The starting design was an antibody Fv directed at the protein component of ribonuclease P from Pseudomonadota. Its heavy chain (HC) and light chain (LC) are each numbered sequentially, and residues without a chain label belong to the target. All structures and binding outcomes were computed, and none was confirmed by measurement.

Target: MISSDSSHQQRLRPSQRMHSARDFSACMQNGRRLNGALFRICVRFSSDPETPETPLARIGFAISRKVDKRAVVRNRLKRIAREMFRQHSDLLAGDYVVMAKTEAASADGQALRADLQRLLQRLSR

Starting design: VH: EVQLVQSGAEVKEPGSSVKVSCKASGGTFRKYSFSWVRQAPGQGLEWMGVIIPESGTTNYAQKFQGRVTITADESTTTVYMELSSLRSDDTALYYCARRPLEYNDYPSDDKQFSPWGQGTLVTVSS VL: AIRMTQSPSSLSASVGDRVTITCRASQSIAIFLNWYQQKPGKAPKVLIYGADTLESGVPSRFSGSGSGTDFTLTISRLQPEDFATYYCQQDISILSSFGGGTKVEIK

Structure prediction before any mutation:
């Protein structure tokens, strides 16, 4: 009876995660910024000039202490976003930096997931 | 309300350069990109290039690479487009446009886009 | 570069007609498509952004649809002030491009 912990078992592969501070900065400064009610996603598509030619979507997080200074709250937001990202395997290739609005700290999980679902579907092939 | 105000019409000789300005009245450069688009008489819109003033990033359409330079001055909230080695087929109305880098995925009472600049006619004499 | 093919290049219609204009991208642009209206002697004006979101102050008779490569602008009941040229623009790439335009003329 092998049972995976849903919050930890479906971790993203290293190739699906953004690692470089330079890539984070480039995405946040020069990327498209799609605003939802609770989240913001900055994206740099692989079709842009001078973007790494990656065959897949990569995710990073920039959830500020201004959203909530408690790490448990910020980690909850990251976990939900990571889960939603995995569920959208048809995202356009590029770098995705997920940010949160202050309202996200007190929003219930259903509202958080609905907001991300809508945003990610807009970014899918 | 932000308005994009462009410099006046110019008549230029072939082989010379033109520099057109675009001032964002009452606005800011933050979280915007500025594009230049031209329209020859009776023709469609032709995208030329863009600057993101916050990062200084510029990109130009291949057709204009090497002849166009777009710059920005944050202190005066003004964007410039310089086109060199002018030819008669560069005669056109040149527009600047400001576009938010952020898109709201819901209707809003506030306008998200500024009106385009009024256009600057550049005439290159034969 | 991402090519935008717009059709038709022109059309004639009467006040009250339903008008549709299509735009096709050479590759997927997700929802990053804008629609513009341009009247003679005026700068283009944004009608729709993000494929289907009306800009503030734009009449609800305008609507946009599509994602990926195929997009449509619809005017449900054409008004006299709607006779103009319409352009689509992809802005997924920092190197943007416009469709060739559609001139809507009074019949």
């Amino acid at each position: 009876m092998i049972s995976s912990d849903s919050s930890h078992q479906q971790r993203l592969r290293p190739s699906q995660r953004m690692h470089s501070a330079r890539d984070f900065s480039a995405c946040m400064q020069n990327g498209r910024r799609l605003n939802g009610a609770l989240f913001r996603i900055c994206v740099r598509f692989s079709s842009d000039p001078e973007t790494p030619e990656t065959p897949l979507a990569r995710i990073g997080f920039a959830i500020s202490r201004k959203v909530d200074k408690r790490a448990v709250v910020r980690n909850r937001l990251k976990r939900i976003a990571r889960e939603m990202f995995r569920q959208h395997s048809d995202l356009l290739a590029g770098d995705y930096v997920v940010m949160a609005k202050t309202e996200a700290a007190s929003a219930d999980g259903q509202a958080l997931r609905a907001d991300l679902q809508r945003l990610l579907q807009r970014l899918s092939r | 309300e932000v308005q994009l105000v462009q410099s006046g019409a110019e008549v230029k000789e072939p082989g010379s350069s033109v520099k057109v300005s675009c001032k964002a009245s009452g606005g800011t450069f933050r979280k915007y990109s500025f594009s230049w688009v031209r329209q020859a008489p009776g023709q469609g819109l032709e995208w030329m290039g863009v600057i993101i003033p916050e990062s200084g990033t510029t990109n130009y359409a291949q057709k204009f690479q090497g002849r166009v330079t777009i710059t920005a001055d944050e202190s005066t909230t003004t964007v410039y487009m310089e086109l060199s080695s002018l030819r008669s087929d560069d005669t056109a109305l040149y527009y600047c446009a400001r576009r938010p880098l952020e898109y709201n995925d819901y209707p809003s009472d506030d306008k998200q886009f500024s009106p385009w600049g009024q256009g600057t006619l550049v005439t290159v004499s034969s | 570069a991402i090519r935008m093919t717009q059709s038709p290049s022109s059309l004639s219609a009467s006040v009250g007609d339903r008008v549709t204009i299509t735009c096709r991208a050479s590759q997927s642009i997700a929802i990053f498509l804008n629609w513009y209206q341009q009247k003679p002697g005026k700068a283009p004006k944004v009608l729709i952004y993000g494929a289907d979101t009306l800009e503030s102050g734009v009449p609800s008779r305008f609507s946009g649809s599509g994602s990926g490569t195929d997009f449509t602008l619809t005017i449900s009941r054409l008004q006299p002030e709607d006779f103009a040229t319409y352009y689509c623009q992809q802005d997924i790439s920092i190197l943007s491009s416009f469709g060739g335009g559609t001139k809507v003329e009074i019949k």

HC CDR-H3 lay along a target strand, pairing backbone to backbone with R33 and N35, while CDR-H2 hydrogen-bonded to N30. LC F32 rested against R32, F45 and L123, and HC D105 and LC D52 formed salt bridges with R122 on a helix. Each candidate was compared with its parent, the best design up to that point.

The first candidate combined LC S28F and I31E in CDR-L1, where the serine grazed L92 and R125 and the isoleucine packed against R122. It was predicted to bind far less avidly than the parent. No reliable pose emerged, so neither the added bulk nor the added charge could be singled out.

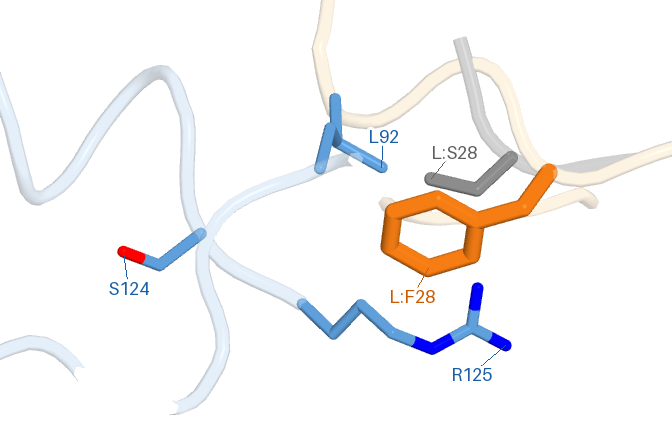
LC S28F near L92, S124 and R125, with the old side chain gray, the new one orange and target residues blue. Dashes in these pictures mark polar contacts in a single prediction; the text counts only contacts that most of the models share.

LC G50V replaced a CDR-L2 glycine that only brushed R122. The change tended to leave predicted binding alone and was not kept. The valine made a backbone hydrogen bond to R122, but HC N104 lost its bond to N35, perhaps offsetting the gain.

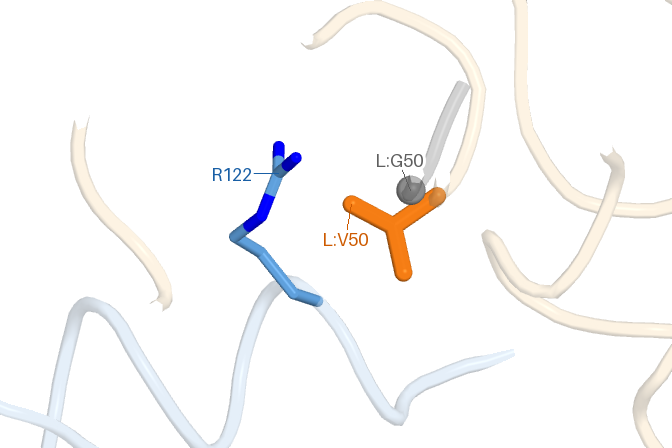
LC G50V beside R122.

HC E102T removed a CDR-H3 glutamate that packed on R33, hydrogen-bonded to N35 and formed a salt bridge with R40. The modelled complex appeared more stable, and this candidate became the parent. Threonine kept only the R33 packing, while LC S93 gained contact with D48. A β-branched residue may have suited this strand-like stretch well enough to outweigh the lost polar contacts.

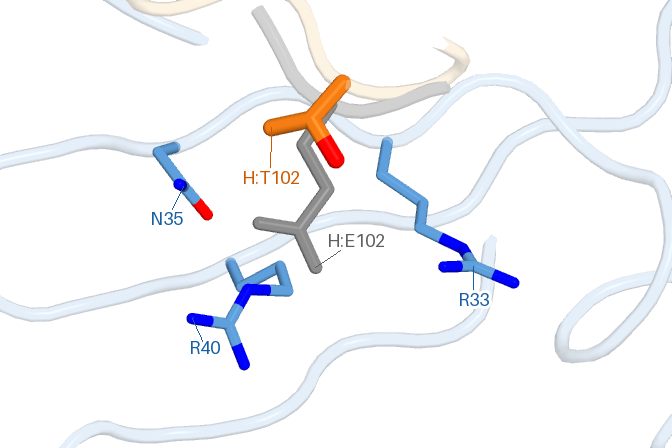
HC E102T with R33, N35 and R40.

HC S33A, at a CDR-H1 position without steady target contact, was paired with LC I94Y in CDR-L3, where isoleucine packed on D48 and P49 and made a backbone hydrogen bond to D48. The variant showed essentially unchanged predicted binding and was set aside. The tyrosine lay against N30 instead, and HC Y106 reached G36. Possibly balancing these gains, HC L101 lost its backbone pairing with R33 and LC D91 its salt bridge with R32.

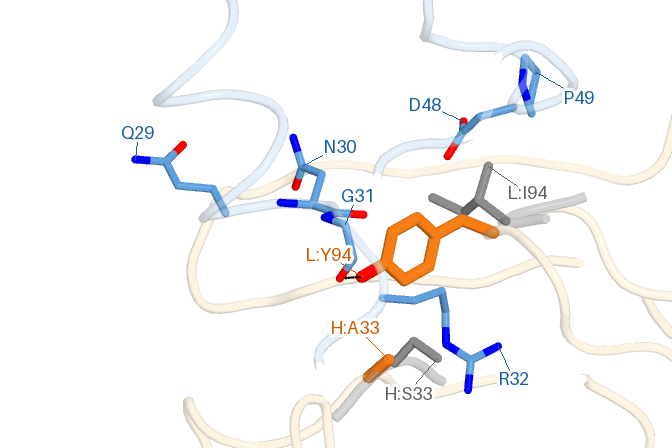
LC I94Y and HC S33A, with Q29 to R32, D48 and P49 drawn.

HC R99G took away a CDR-H3 arginine that pressed against the like-charged R32. In the prediction, the variant behaved as a severely compromised binder, with no dependable pose. Although glycine removed the repulsion, its flexibility may have unsettled the base of the loop.

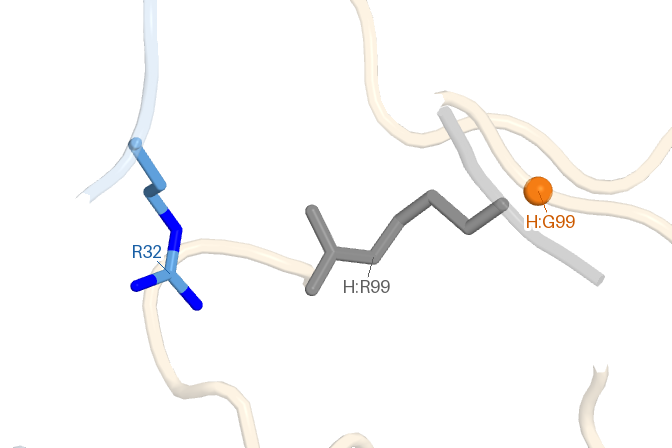
HC R99G beside R32.

HC Y106L altered a CDR-H3 tyrosine that skimmed N35, and LC D91V an aspartate that held R32 through a salt bridge and a backbone hydrogen bond. Once both were introduced, the Fv became a far weaker predicted binder and could not be placed with confidence. Losing the counter-charge to R32 was a plausible cause, though neither change was tested alone.

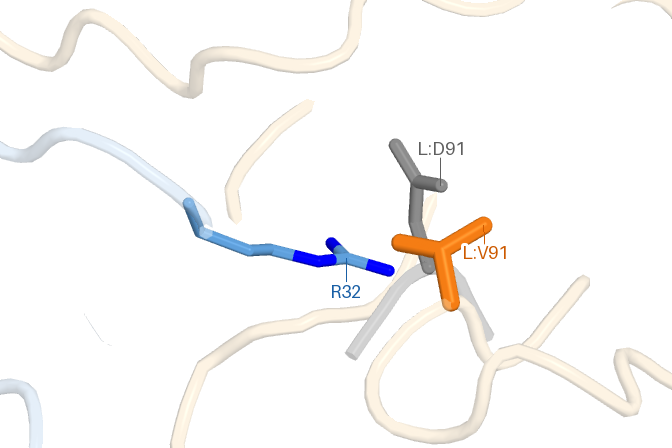
LC D91V beside R32.

LC A30G removed a CDR-L1 methyl group that packed on L123, while LC I94Y again replaced the isoleucine at D48 and P49. This candidate was expected to bind less avidly than the parent. The tyrosine packed on N30 and R32, but the glycine only grazed L92, R122 and S124. Since the earlier pairing with tyrosine had been neutral, the lost L123 contact was the likelier cost.

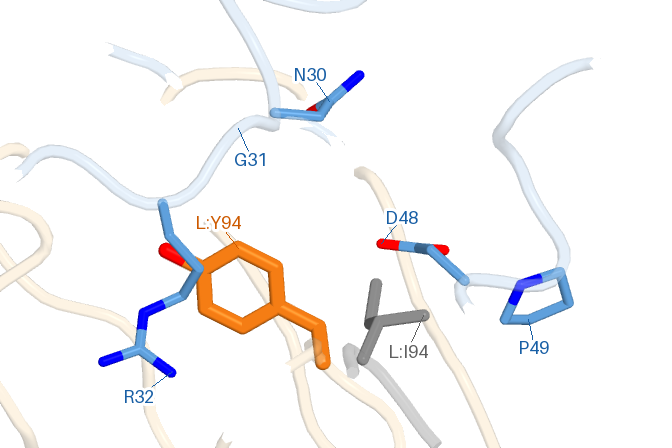
LC I94Y with N30, G31, R32, D48 and P49.

HC R99T then accompanied LC I94Y, replacing the arginine next to R32 along with the isoleucine at D48 and P49. The pair improved predicted binding and was carried forward. The threonine made no steady target contact, whereas the tyrosine packed on N30 and R32 and hydrogen-bonded to the G31 backbone. HC D105 gained a backbone bond to R118, although HC L101 lost its pairing with R33 and LC L95 left P49. Threonine may have relieved the repulsion without loosening the loop as glycine might, but its share could not be separated from the tyrosine's.

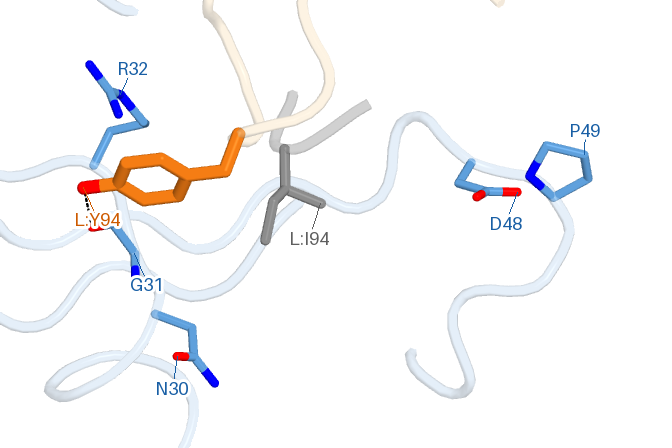
LC I94Y shown against N30 to R32, D48 and P49.

HC T57S trimmed a CDR-H2 threonine that packed on and hydrogen-bonded to N30, and LC F32R replaced the ring lying against R32, F45 and L123. Carrying both, the complex appeared far less stable in the model, and no trustworthy pose was found. An arginine in a largely hydrophobic site beside R32 seemed the more disruptive change, but it was not isolated.

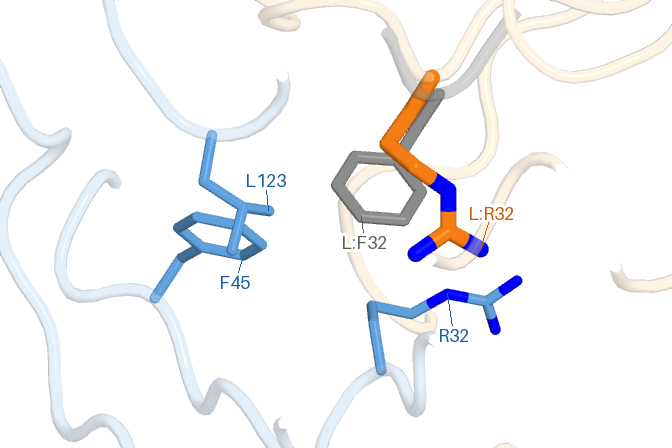
LC F32R superimposed on the parent's pose, with R32, F45 and L123.

LC I31M exchanged the isoleucine against R122 for a longer, unbranched side chain. The variant showed about the same computed binding and was not adopted. Methionine packed on R122 much as before, and HC Y103 gained contact with L34. However, HC Y103 lost a hydrogen bond to R32, and HC D105 its bond to R118.

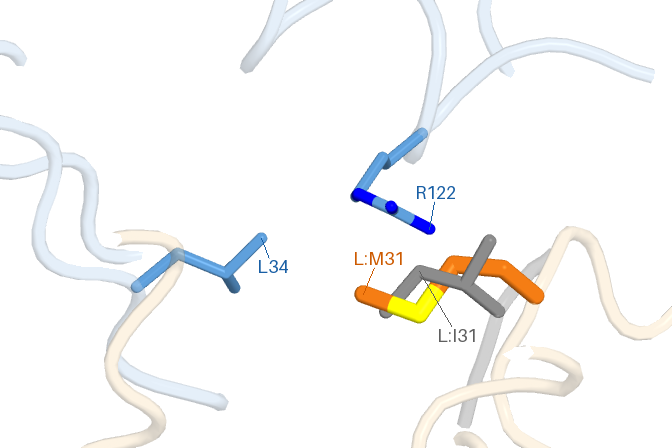
LC I31M with L34 and R122.

HC T102E and LC Y94I restored two starting residues, removing the threonine on R33 and N35 and the tyrosine at N30, G31 and R32. The variant behaved as a much poorer binder in the calculation. The glutamate formed salt bridges with R33 and R40 and bonded to N35, and HC L101 regained its backbone pairing. Yet HC E54 lost its salt bridge with R33, and the isoleucine scarcely reached N30. The new charge pairs evidently did not make up for what the two replaced residues had provided.

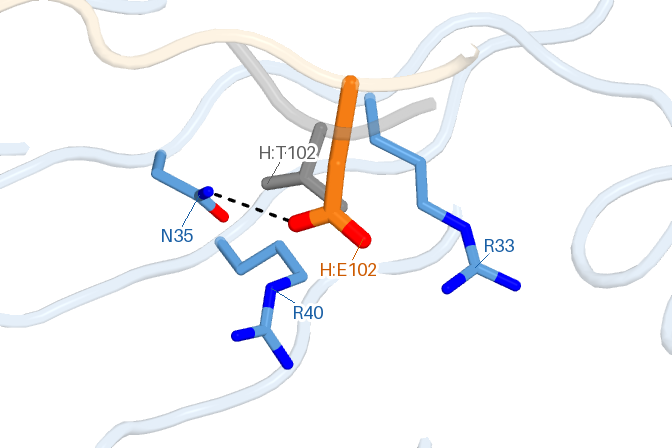
HC T102E with R33, N35 and R40.

HC Y106P replaced the tyrosine in light contact with N35 and G36, and LC I31M again replaced the isoleucine on R122. With both introduced, the Fv became a tighter predicted binder and the new parent. The methionine packed on L34 as well as R122, the proline only brushed A37 and R118, and HC D105 lost its backbone bond to R118. Because methionine alone had been neutral, the gain probably required the proline, which may have stiffened CDR-H3.

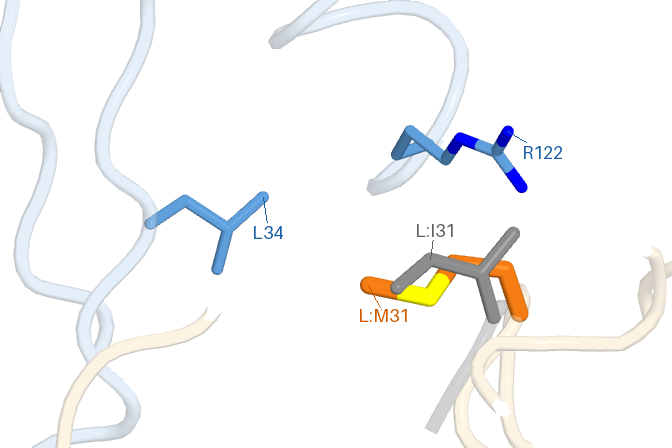
LC I31M shown against L34 and R122.

LC M31Y and G50Y replaced the methionine on L34 and R122 and the glycine whose backbone now bonded to R122. The candidate was expected to bind about as avidly as the parent, which was retained. Both tyrosines packed on R122, LC Y50 kept the backbone bond, and contact with L34 passed to LC Y50 and HC Y103. The rings seemed mainly to redistribute existing packing.

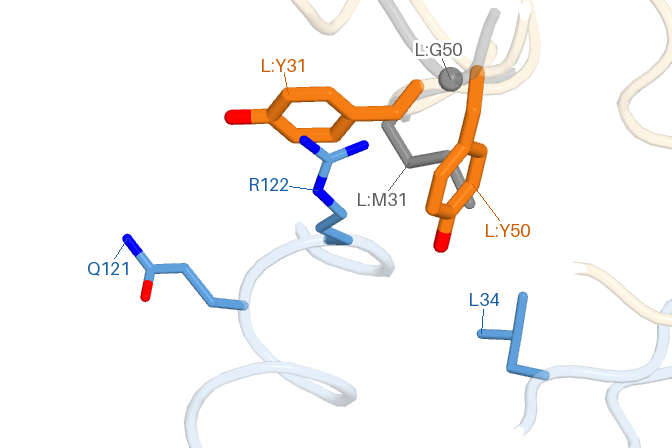
LC M31Y and G50Y with L34, Q121 and R122.

HC D105Q neutralized an aspartate that paired with the N35 backbone, packed on R118 and formed a salt bridge with R122. It came with LC T53M, at a CDR-L2 threonine just touching R122. Together they tended to leave predicted binding alone and were not kept. Glutamine preserved the backbone pairing, packed on L119 and R122 and hydrogen-bonded to R122. The methionine also packed on R122, so neutral contacts may have substituted for the salt bridge.

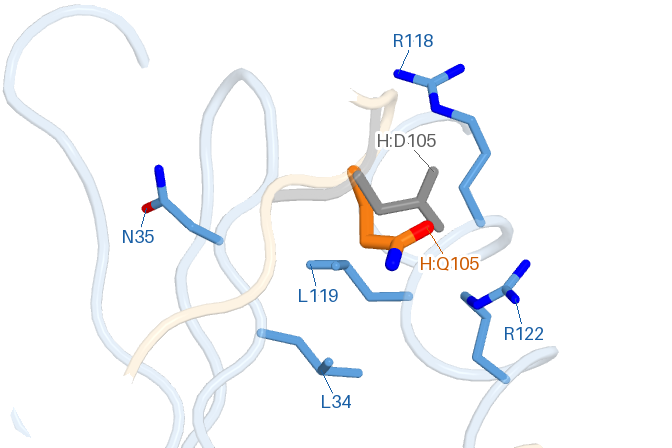
HC D105Q with L34, N35, R118, L119 and R122.

LC Q27S shortened a CDR-L1 glutamine with no steady target contact. The modelled complex appeared as stable as before, and the parent stood. The serine only skirted P49 and E50, consistent with a peripheral position.

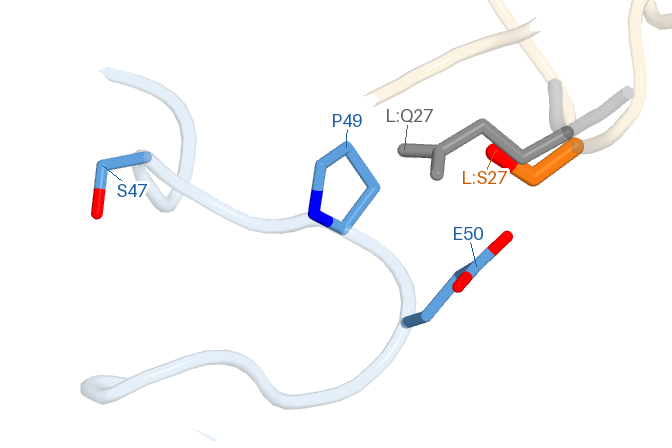
LC Q27S near S47, P49 and E50.

HC N104K and LC D52S removed a hydrogen bond to N35 and a salt bridge with R122, respectively. The variant showed roughly unchanged predicted binding and was not adopted. The lysine barely reached N35 and the serine made no steady contact, suggesting that both original interactions were dispensable in this parent.

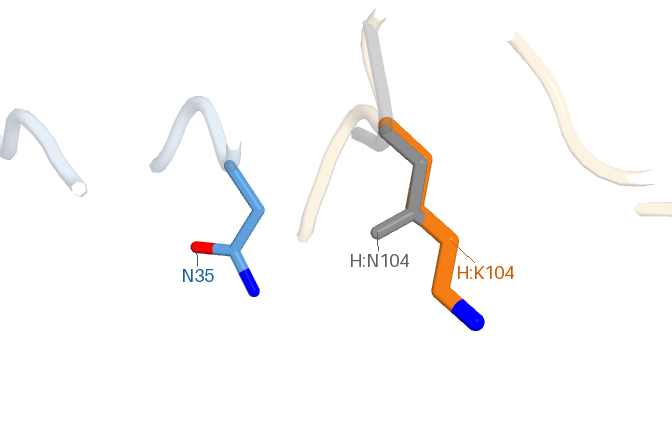
HC N104K beside N35.

The best design overall carried HC R99T, E102T and Y106P with LC I31M and I94Y. It was predicted to bind far better than the starting design, through a confidently modelled interface.

Final design: VH: EVQLVQSGAEVKEPGSSVKVSCKASGGTFRKYSFSWVRQAPGQGLEWMGVIIPESGTTNYAQKFQGRVTITADESTTTVYMELSSLRSDDTALYYCARTPLTYNDPPSDDKQFSPWGQGTLVTVSS VL: AIRMTQSPSSLSASVGDRVTITCRASQSIAMFLNWYQQKPGKAPKVLIYGADTLESGVPSRFSGSGSGTDFTLTISRLQPEDFATYYCQQDISYLSSFGGGTKVEIK

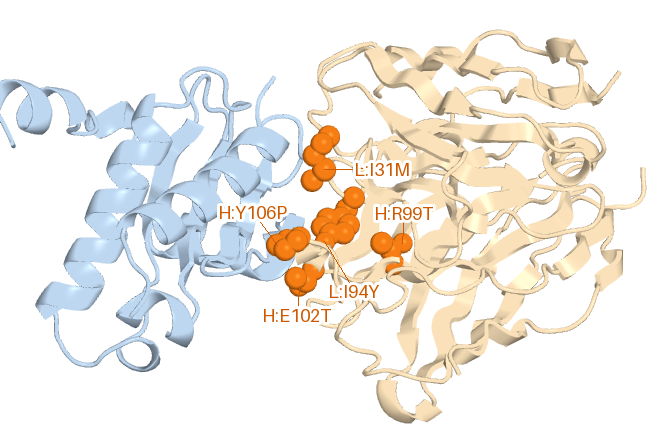
The final complex, with the target pale blue, the binder pale orange and side chains differing from the start as orange spheres.

The predictions favored a binder that followed the R32 to N35 strand with backbone bonds from HC Y103 and D105, supported by threonine at HC 102 and probably proline at HC 106. Around N30 and R32, they favored tyrosine at LC 94 together with threonine at HC 99, while retaining the hydrogen-bonding HC T57 and the acidic LC D91. The patch formed by L34, F45 and L123 appeared to want nonpolar side chains, supplied by LC A30, M31 and F32. R122 accepted varied partners, and either of its salt bridges could be given up in the candidates tested. Glycine at HC 99 was disfavored, as were, in combination with other changes, glycine at LC 30, charge at LC 31 or 32, and loss of the LC 91 carboxylate. Although the site was rich in arginine, adding acidic residues was not a dependable route to better predicted binding.